# Nanobody recognition of D,D-heptose 1,7-bisphosphate phosphatase

The target was bacterial D,D-heptose 1,7-bisphosphate phosphatase.

Target sequence: MASAQKRIAVFLDRDGTVNEDAEYLSDPNELKLIPGSGGAIRLINEAGLLAVVLTNQSGVARGYFSETQVGIVNKRLDLLLAQNQAKIDAYYYCPHHPTEGNAPYRVECDCRKPKTGMIKKAVKKLDIDPQISYMVGDKLSDLKMADAAGAKGILVRTGYGRNTELDIIKEGFSQTYKVSDNLLSAVHWILEDIKK

Starting nanobody, numbered sequentially along its chain: QLQLVESGGGLVQAGGSLRLSCTASGSTFPMGWFRQGPGKEREFVAVIQLSGGLTYYVDSVKGRFTISRDNAKNTLYLQMNSLKSEDTAVYYCAALRLLDGIAIEYWGKGTRVTVSS

Computed backbone of the complex, before any changes:
Amino acid sequence: MASAQKRIAVFLDRDGTVNEDAEYLSDPNELKLIPGSGGAIRLINEAGLLAVVLTNQSGVARGYFSETQVGIVNKRLDLLLAQNQAKIDAYYYCPHHPTEGNAPYRVECDCRKPKTGMIKKAVKKLDIDPQISYMVGDKLSDLKMADAAGAKGILVRTGYGRNTELDIIKEGFSQTYKVSDNLLSAVHWILEDIKK
Amino acid sequence: QLQLVESGGGLVQAGGSLRLSCTASGSTFPMGWFRQGPGKEREFVAVIQLSGGLTYYVDSVKGRFTISRDNAKNTLYLQMNSLKSEDTAVYYCAALRLLDGIAIEYWGKGTRVTVSS
């Protein structure tokens, strides 16, 4: 039975949104929070919203690191966030790539952003209503996934975000989206938007 | 409503130069140029960030065209050098503007460039 109070989630890209992007990040000691991310996620927690990470990790398909190593980096992120009295409620990742890397990870899957497979898993597991939820990321694939799932997309200018603004003009993206300087600003906007 | 007004188009011989301008009626952040040649779909030409330090160009114009902006005048420029007949097109200005943080895309009406051989 679906709850009459389905959950609101803030879906989060990891690299470039929560933590500094280090291209194929695999060493947990290199993980660094973007300033303000801990406070932002604490605000999500305190508002009773779910903080859910959705991350493409094609480094697994490319053979740069294992799925176990993805878990180790996510565990390190938990530790850094706990120092800010913040937590991620769930992590989802896609280890695949359609054309690069090796079997069994070189495959056309349903979970690689902008496809919505990771959102669908989170929705089912956590009883989320995506149409009242948000996706915050620094890449066009994050905005496209949000649109495909019916969630509100927010582009942050951290990570690749300033390049993504140019990609949007170059390639076009006709759907409505919010632009924020960073995750903390995006979360402040989300908390005001929910009151409407 | 943001208005974008292009100017500077005209007739020029191959090898010549033109400078296009696009004046915005208010502040914007990324701005860019597109063009539509006879019988062709509109294509991307160049784009520039608010700061001016980040630009992209379509390969066919690299080294010949330079995009720039003057934020004090809300004006975008395209310096077009070494013009070729295939550069003949209507050139359109495009911009993104944030209204309460929501991105909205605006387009000008275009300025015609004709390159004669």
């Amino acid at each position: 039975m679906a709850s009459a109070q389905k959950r609101i989630a803030v879906f989060l890209d990891r690299d470039g949104t929560v933590n500094e992007d280090a291209e194929y990040l695999s060493d947990p000691n290199e993980l660094k929070l973007i300033p303000g991310s801990g406070g932002a996620i604490r605000l999500i927690n305190e508002a009773g919203l779910l903080a859910v990470v959705l991350t493409n990790q094609s480094g697994v398909a490319r053979g740069y690191f294992s799925e176990t190593q993805v878990g180790i980096v996510n565990k390190r992120l938990d530790l850094l966030l706990a120092q800010n009295q913040a937590k991620i409620d769930a992590y989802y990742y896609c280890p695949h790539h359609p054309t690069e890397g090796n079997a069994p990870y070189r495959v056309e899957c349903d979970c690689r952003k902008p496809k919505t497979g990771m959102i669908k898993k989170a929705v089912k597991k956590l009883d989320i209503d995506p149409q009242i939820s948000y996706m915050v990321g620094d890449k066009l694939s994050d905005l496209k996934m949000a649109d495909a799932a019916g969630a509100k997309g927010i582009l942050v200018r951290t990570g690749y975000g300033r390049n993504t603004e140019l990609d949007i003009i170059k390639e076009g993206f006709s759907q409505t989206y919010k632009v924020s300087d960073n995750l903390l600003s995006a979360v402040h906007w989300i908390l005001e938007d929910i009151k409407k | 409503q943001l208005q974008l007004v292009e100017s500077g188009g005209g007739l020029v011989q191959a090898g010549g130069s033109l400078r296009l301008s696009c004046t915005a009626s208010g502040s914007t952040f990324p701005m860019g140029w597109f063009r539509q040649g006879p019988g062709k779909e509109r294509e991307f030409v160049a784009v520039i960030q608010l700061s001016g330090g980040l630009t992209y160009y379509v390969d066919s114009v690299k080294g010949r065209f330079t995009i720039s902006r003057d934020n004090a005048k809300n004006t975008l420029y395209l310096q077009m050098n070494s013009l070729k007949s295939e550069d003949t097109a209507v050139y359109y200005c495009a911009a993104l503007r944030l209204l309460d943080g929501i991105a909205i895309e605006y387009w000008g009406k275009g300025t015609r460039v004709t390159v004669s051989s």

All structures and binding outcomes described here were computed, and none was measured.

## 1. L54E + L96I

In the starting binder, L54 rested on target N163 and L166, and L96 on target I169. Mutating both gave a far poorer predicted binder, so the starting design was retained. The variant could not be placed reliably on the target. A carboxylate beside target L166, or a β-branched side chain against I169, may have spoiled the hydrophobic fit.

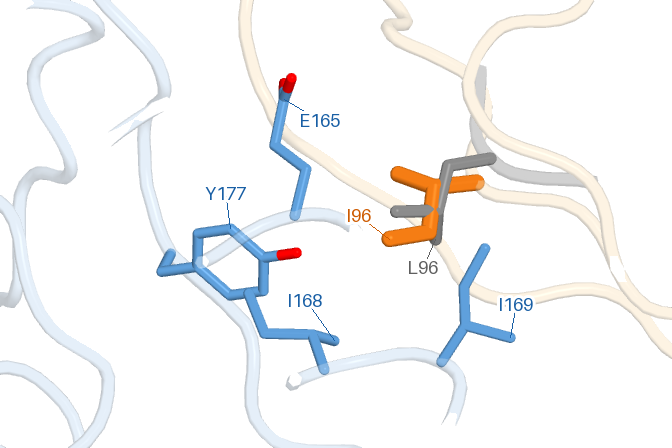
Binder mutation L96I, with the old side chain in gray, the new one in orange and target E165, I168, I169 and Y177 in blue. Each close-up shows one of several predicted models, with close polar atoms joined by dashes; some don't hold up in repeat predictions, and the text doesn't count them.

## 2. G53D + E105F

Neither G53 nor E105 of the binder had a consistent contact with the target. Predicted affinity was higher with the two mutations, and this variant became the best design so far.

F105 lay against target I169 and the loop residues G172, F173 and S174, while D53 found no stable partner. Binder L96 also reached target I168, and binder Y56 lost its hydrogen bond to target N163. The new aromatic packing was the likelier source of the gain, although neither mutation was tested alone.

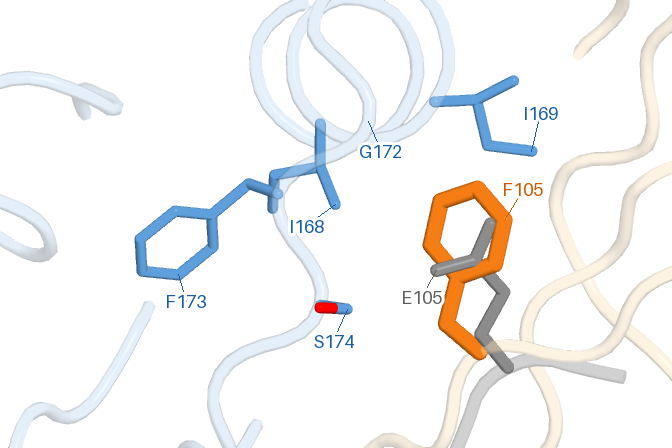
Binder mutation E105F with target I168, I169, G172, F173 and S174.

## 3. D100G + I102L

Binder D100 only grazed target K178, whereas I102 packed against target Y177 and K178. Predicted affinity was essentially unchanged, and the mutations were not kept. G100 remained at the margin, and L102 held on to K178 while trading Y177 for target T176. The aspartate apparently contributed little, and leucine seemed an adequate substitute at 102.

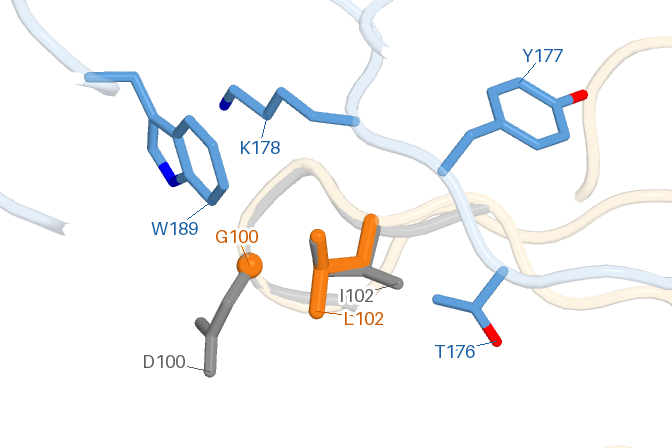
Binder mutations D100G + I102L with target T176, Y177, K178 and W189.

## 4. L96T + I102L

In the best design so far, L96 covered target I168 and I169, and I102 met target Y177 and K178. The variant was a poorer predicted binder and was dropped.

T96 scarcely reached target I169 and Y177, and L102 again shifted to T176. Binder P30 lost its contact with I169, though Y56 regained its bond to target N163. Since I102L had been tolerated in variant 3, the shorter, more polar threonine was the probable cause.

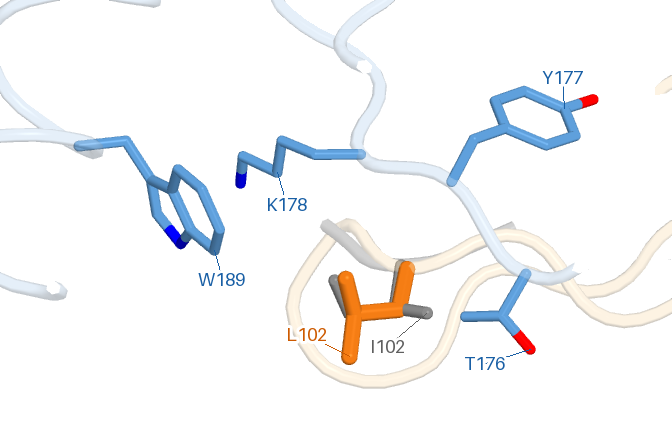
Binder mutation I102L with target T176, Y177, K178 and W189.

## 5. F29L + A103V

Binder F29 leaned on target E165, while A103 both packed against target Y177 and shared a backbone hydrogen bond with it. The mutations lowered predicted affinity and were discarded.

L29 left E165 and merely brushed target R157, and binder P30 exchanged target I169 for L166. V103 preserved the backbone bond and added contact with target V179. Either the loss of the aromatic ring or extra bulk beside the target strand could have been responsible.

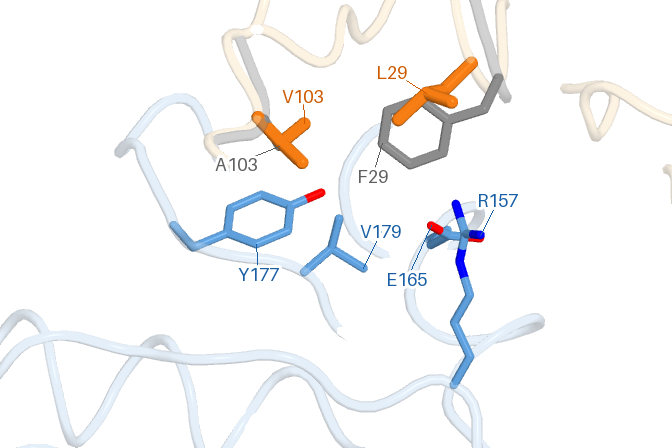
Binder mutations F29L + A103V with target R157, E165, Y177 and V179.

## 6. Q49S + I104H

Binder Q49 formed hydrogen bonds with target E165 and the backbone of R162, and also touched L166. Binder I104 had no lasting target contact. The variant was a better predicted binder and took over as the best design so far.

H104 packed against target T176, while S49 gave up both hydrogen bonds and hardly met L166. The histidine contact may have supplied the gain, or the smaller serine may have let the target helix settle more comfortably. The glutamine's bonds were apparently dispensable, perhaps because they only replaced bonds to water.

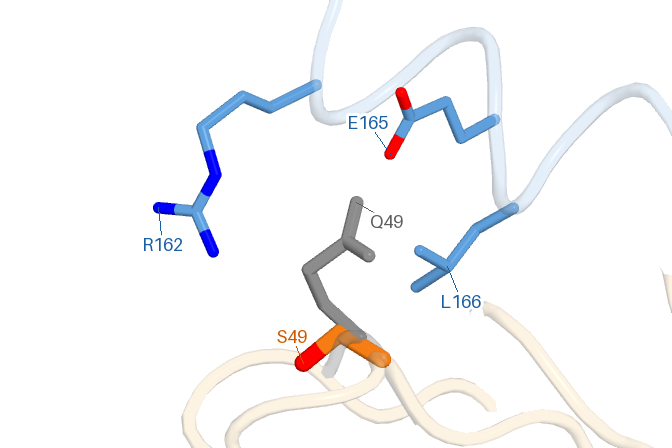
Binder mutation Q49S with target R162, E165 and L166.

## 7. L96T + L98E

Two binder leucines were replaced: L96, which sat on target I168 and I169, and L98, which sat on target V179. Predicted affinity was lower, and both leucines stayed.

E98 formed a salt bridge with target R157, but T96 made only glancing contacts. Binder F29, P30 and L54 each lost packing on the target helix, although F34 gained target K170 and S51 bonded to target R162. The new polar interactions probably could not repay the lost hydrophobic burial.

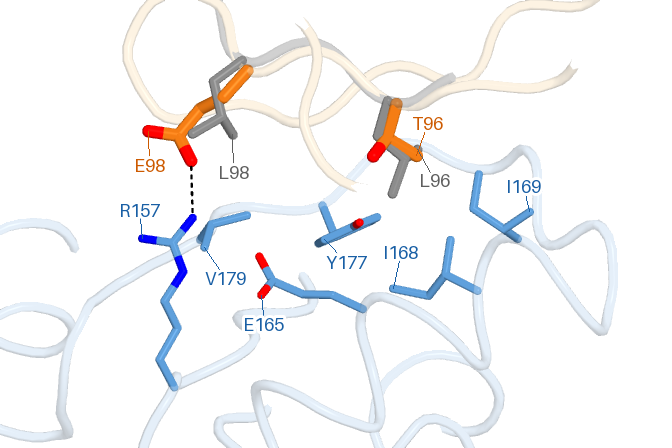
Binder mutations L96T + L98E with target R157, E165, I168, I169, Y177 and V179.

## 8. P30A + A103V

The ring of binder P30 lay against target E165 and I169, and A103 paired with target Y177. This combination made a poorer predicted binder and was set aside. A30 barely reached either helix residue, while V103 again added target V179. Shrinking the proline plausibly loosened the packing, though the valine may have carried its own cost.

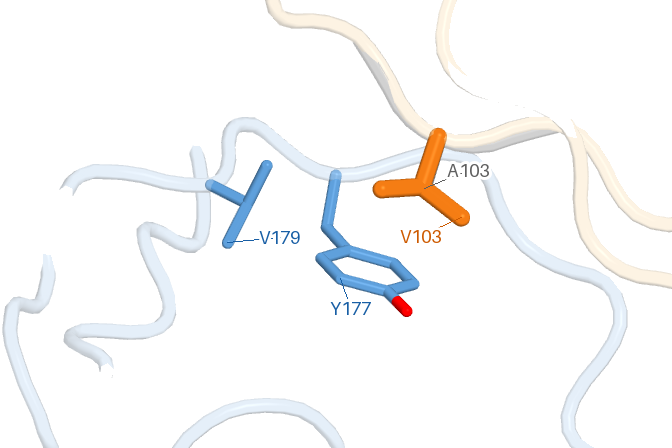
Binder mutation A103V with target Y177 and V179.

## 9. L54I + A103V

Binder L54 contacted target L166, and A103 lay along target Y177. Predicted affinity came out lower than for the best design so far, which was retained.

I54 still touched L166, and V103 kept the backbone bond while reaching target V179. Elsewhere, binder V47 lost L166 and F34 gained target G172. These shifts suggested that one or both β-branched side chains had altered how the binder was seated.

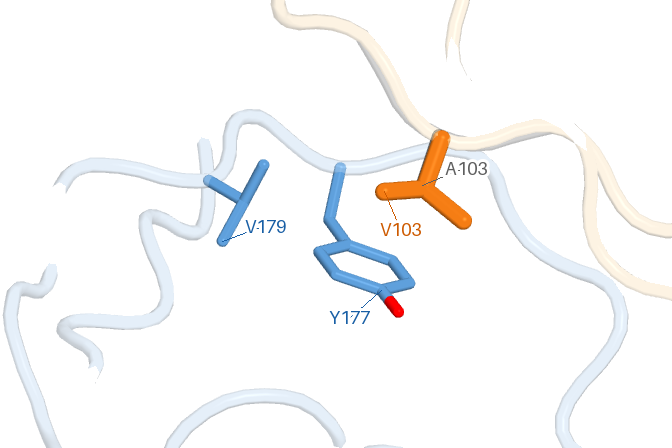
Binder mutation A103V beside target Y177 and V179.

## 10. I102L + A103V

Binder I102 spanned target T176, Y177 and K178, next to the backbone bond between A103 and Y177. Changing both neighbors produced a poorer predicted binder, which was not kept.

L102 lost Y177, binder H104 lost T176 and binder L54 lost target L166, while V103 again gained target V179. Every variant carrying A103V had now lost ground, each with a different partner mutation. This suggested, without isolating the effect, that alanine fitted the strand pairing better.

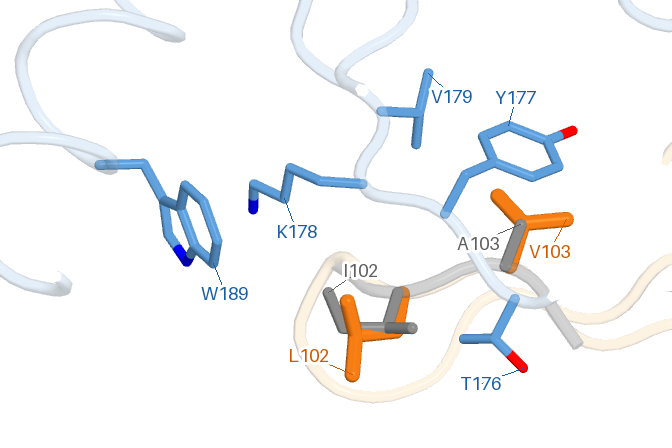
Binder mutations I102L + A103V with target T176, Y177, K178, V179 and W189.

## 11. A95L + G101R

Binder A95 was in marginal contact with target I169, and G101 made a backbone hydrogen bond with target V179. Predicted affinity was much lower, and the variant was rejected.

R101 kept that bond and packed against target K178, but L95 had no regular target contact. Binder I102 lost target Y177, and H104 lost target T176. Arginine may have been repelled by the lysine, or leucine may have crowded the nanobody's own interior at the base of its binding loop.

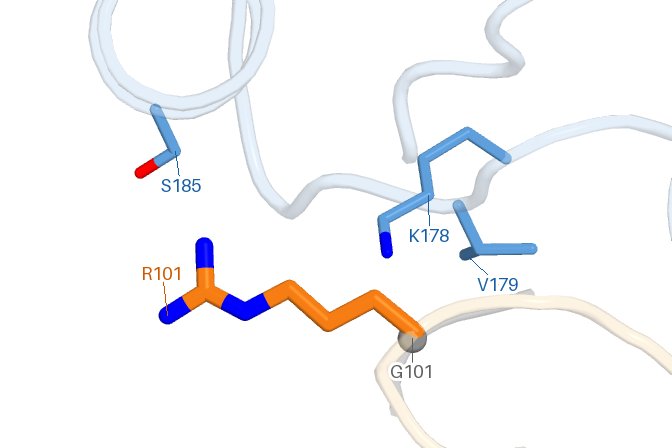
Binder mutation G101R with target K178, V179 and S185.

## 12. S51Y + L96K

Binder S51 skimmed target R162, and L96 packed against target I168 and I169. The resulting variant, a far poorer predicted binder, was not carried forward.

Y51 made no persistent contact. K96 touched target I168, I169 and Y177 and hydrogen-bonded to the backbones of F173 and Q175. These added contacts did not explain the decline. Burying a charge among hydrophobic residues may have cost more than the bonds returned, and the tyrosine could also have contributed.

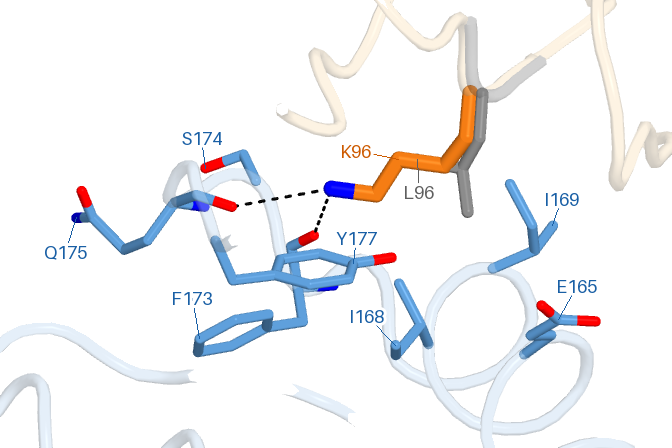
Binder mutation L96K with target E165, I168, I169, F173, S174, Q175 and Y177.

## 13. P30Y + I102T

Binder P30 rested on target E165 and I169, and I102 on target T176, Y177 and K178. With both replaced, predicted affinity was far lower, so neither mutation was kept.

Y30 retained the proline's partners, added target L166 and bonded to the backbone of target R162. T102, however, was left with only faint contacts. Lost hydrophobic cover over the strand was a plausible cause, although tyrosine may also have been too large for its site.

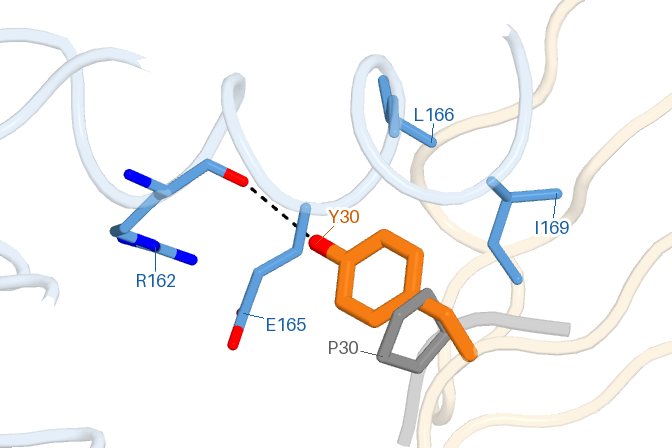
Binder mutation P30Y with target R162, E165, L166 and I169.

## 14. L96F + A103K

Binder L96 met the target helix at I168 and I169, and A103 met the target strand at Y177. The variant was a much poorer predicted binder and was discarded. No dependable bound arrangement emerged, so its contacts could not be interpreted. Both mutations added bulk, and one a charge, where space was probably limited.

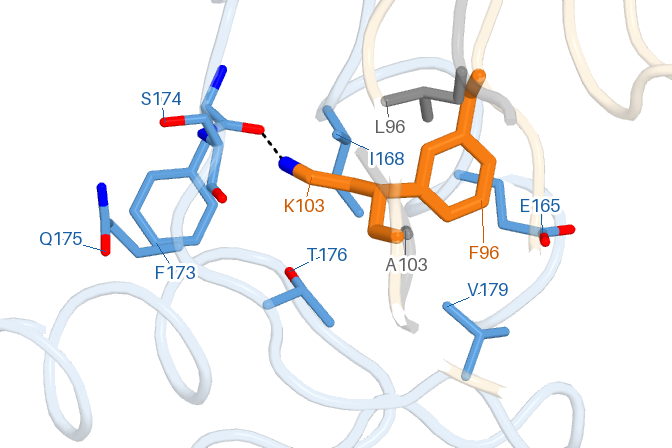
Binder mutations L96F + A103K with target E165, I168, F173, S174, Q175, T176 and V179.

## 15. L54V + A94T

Binder L54 packed against target L166, while A94 was just within reach of target I169. The mutations left predicted affinity about the same, and the best design so far stood.

V54 maintained the L166 contact, and T94 stayed peripheral. Binder S49 gained packing on L166 as Y56 lost target K170. A smaller aliphatic residue seemed sufficient at 54, which also made β-branching there a less likely explanation for variant 9.

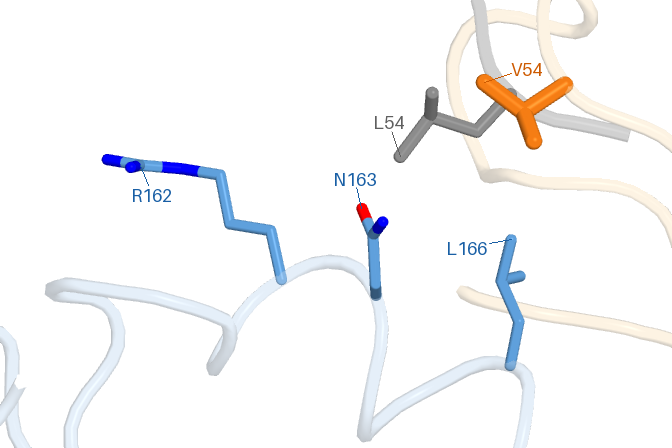
Binder mutation L54V with target R162, N163 and L166.

## 16. G32Q + Y56P

Binder G32 lightly touched target I169, and Y56 lay against target K170. Predicted affinity was far lower for this pair, and it was dropped. The variant had no convincing placement on the target. Proline lacks a backbone NH and may have disrupted a nanobody strand, while glutamine may have filled space needed by target I169.

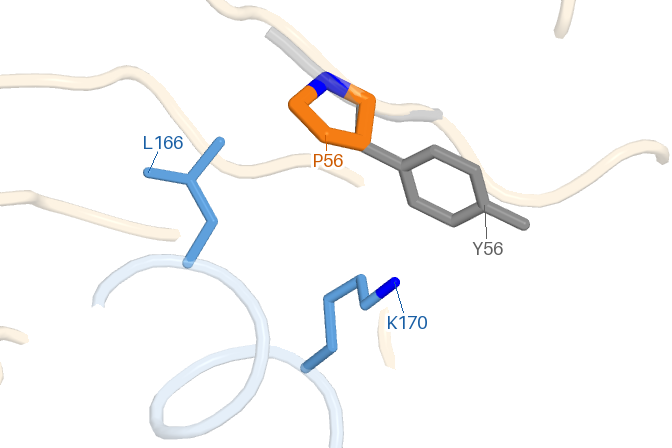
Binder mutation Y56P with target L166 and K170, the variant being overlaid on the earlier design's pose.

## 17. A95V + I102L

Binder A95 only brushed target I169, whereas I102 covered target T176, Y177 and K178. This variant proved a far poorer predicted binder and was not retained.

V95 remained marginal and L102 lost Y177. Binder H104 lost T176, and F105 lost target F173. Given the tolerance of I102L in variant 3, suspicion fell on position 95, where a larger side chain may have displaced the binding loop, as proposed for variant 11.

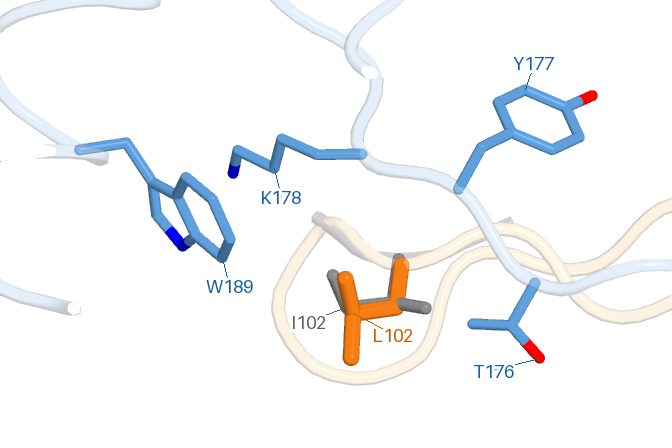
Binder mutation I102L with target T176, Y177, K178 and W189.

## 18. L54Y + F105T

Binder L54 touched target L166, and F105 lay across target I169, G172, F173 and S174. Replacing them made predicted affinity much lower, and both were left as they were.

Y54 scarcely met L166, and T105 exchanged the ring's packing for a hydrogen bond to the backbone of F173. Together with variant 2, this pointed to the value of a broad hydrophobic side chain at 105, though a poor fit at 54 may have added to the loss.

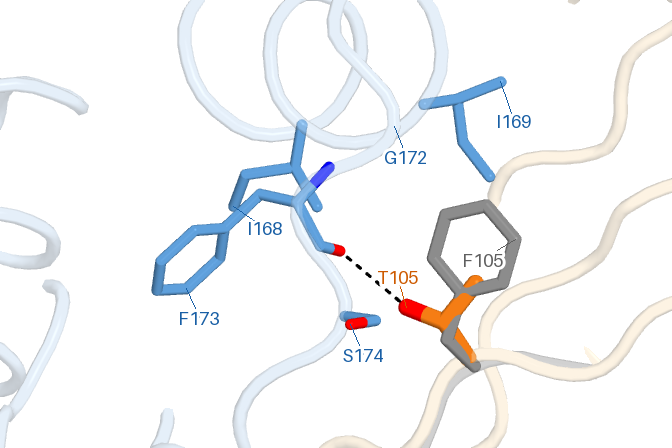
Binder mutation F105T with target I168, I169, G172, F173 and S174.

## The resulting design

The best design overall was variant 6, carrying Q49S + G53D + I104H + E105F. Its predicted affinity was far higher than that of the starting nanobody, and its interface was modelled with confidence. In this complex, binder D53 formed a salt bridge with target R162 that had not been evident when the mutation was introduced.

Final sequence: QLQLVESGGGLVQAGGSLRLSCTASGSTFPMGWFRQGPGKEREFVAVISLSGDLTYYVDSVKGRFTISRDNAKNTLYLQMNSLKSEDTAVYYCAALRLLDGIAHFYWGKGTRVTVSS

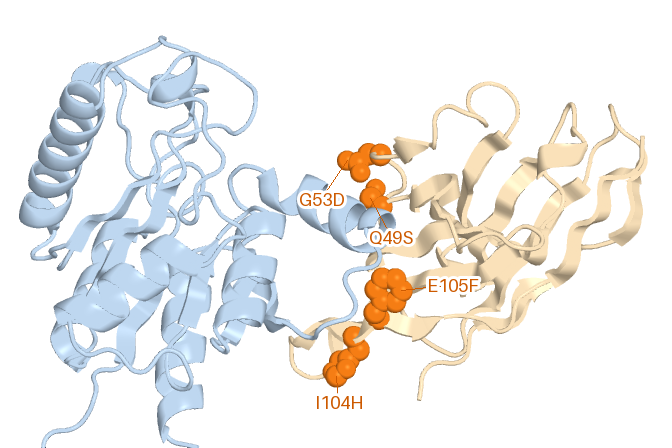
The whole final complex, with the target in pale blue, the binder in pale orange and the side chains that differ from the start as orange spheres.

## What the target wants from a binder

The predictions favored hydrophobic cover for the target helix, centered on I169 and supplied by binder P30, F34, V47, L96 and F105. Every variant that replaced leucine at 96 fared worse, and phenylalanine at 105 extended the packing onto the adjoining target loop. Around this core, binder F29 met target E165, binder F44 and Y56 met target K170, and leucine or valine at 54 suited target L166. Serine at 49 and aspartate at 53 completed the preferred arrangement.

Along the target strand, the predictions favored small residues, binder G101 and A103, making backbone bonds to target V179 and Y177. These were flanked by packing from binder L98, H104 and an aliphatic residue at 102.

Although mutations were always tested in pairs, the predictions argued against enlarging binder positions 32, 95, 101 and 103, placing proline at 56, or trading hydrophobic packing for charged or small polar groups. Extra hydrogen bonds and salt bridges repeatedly appeared in poorer predicted binders, so a close nonpolar fit seemed the better guide.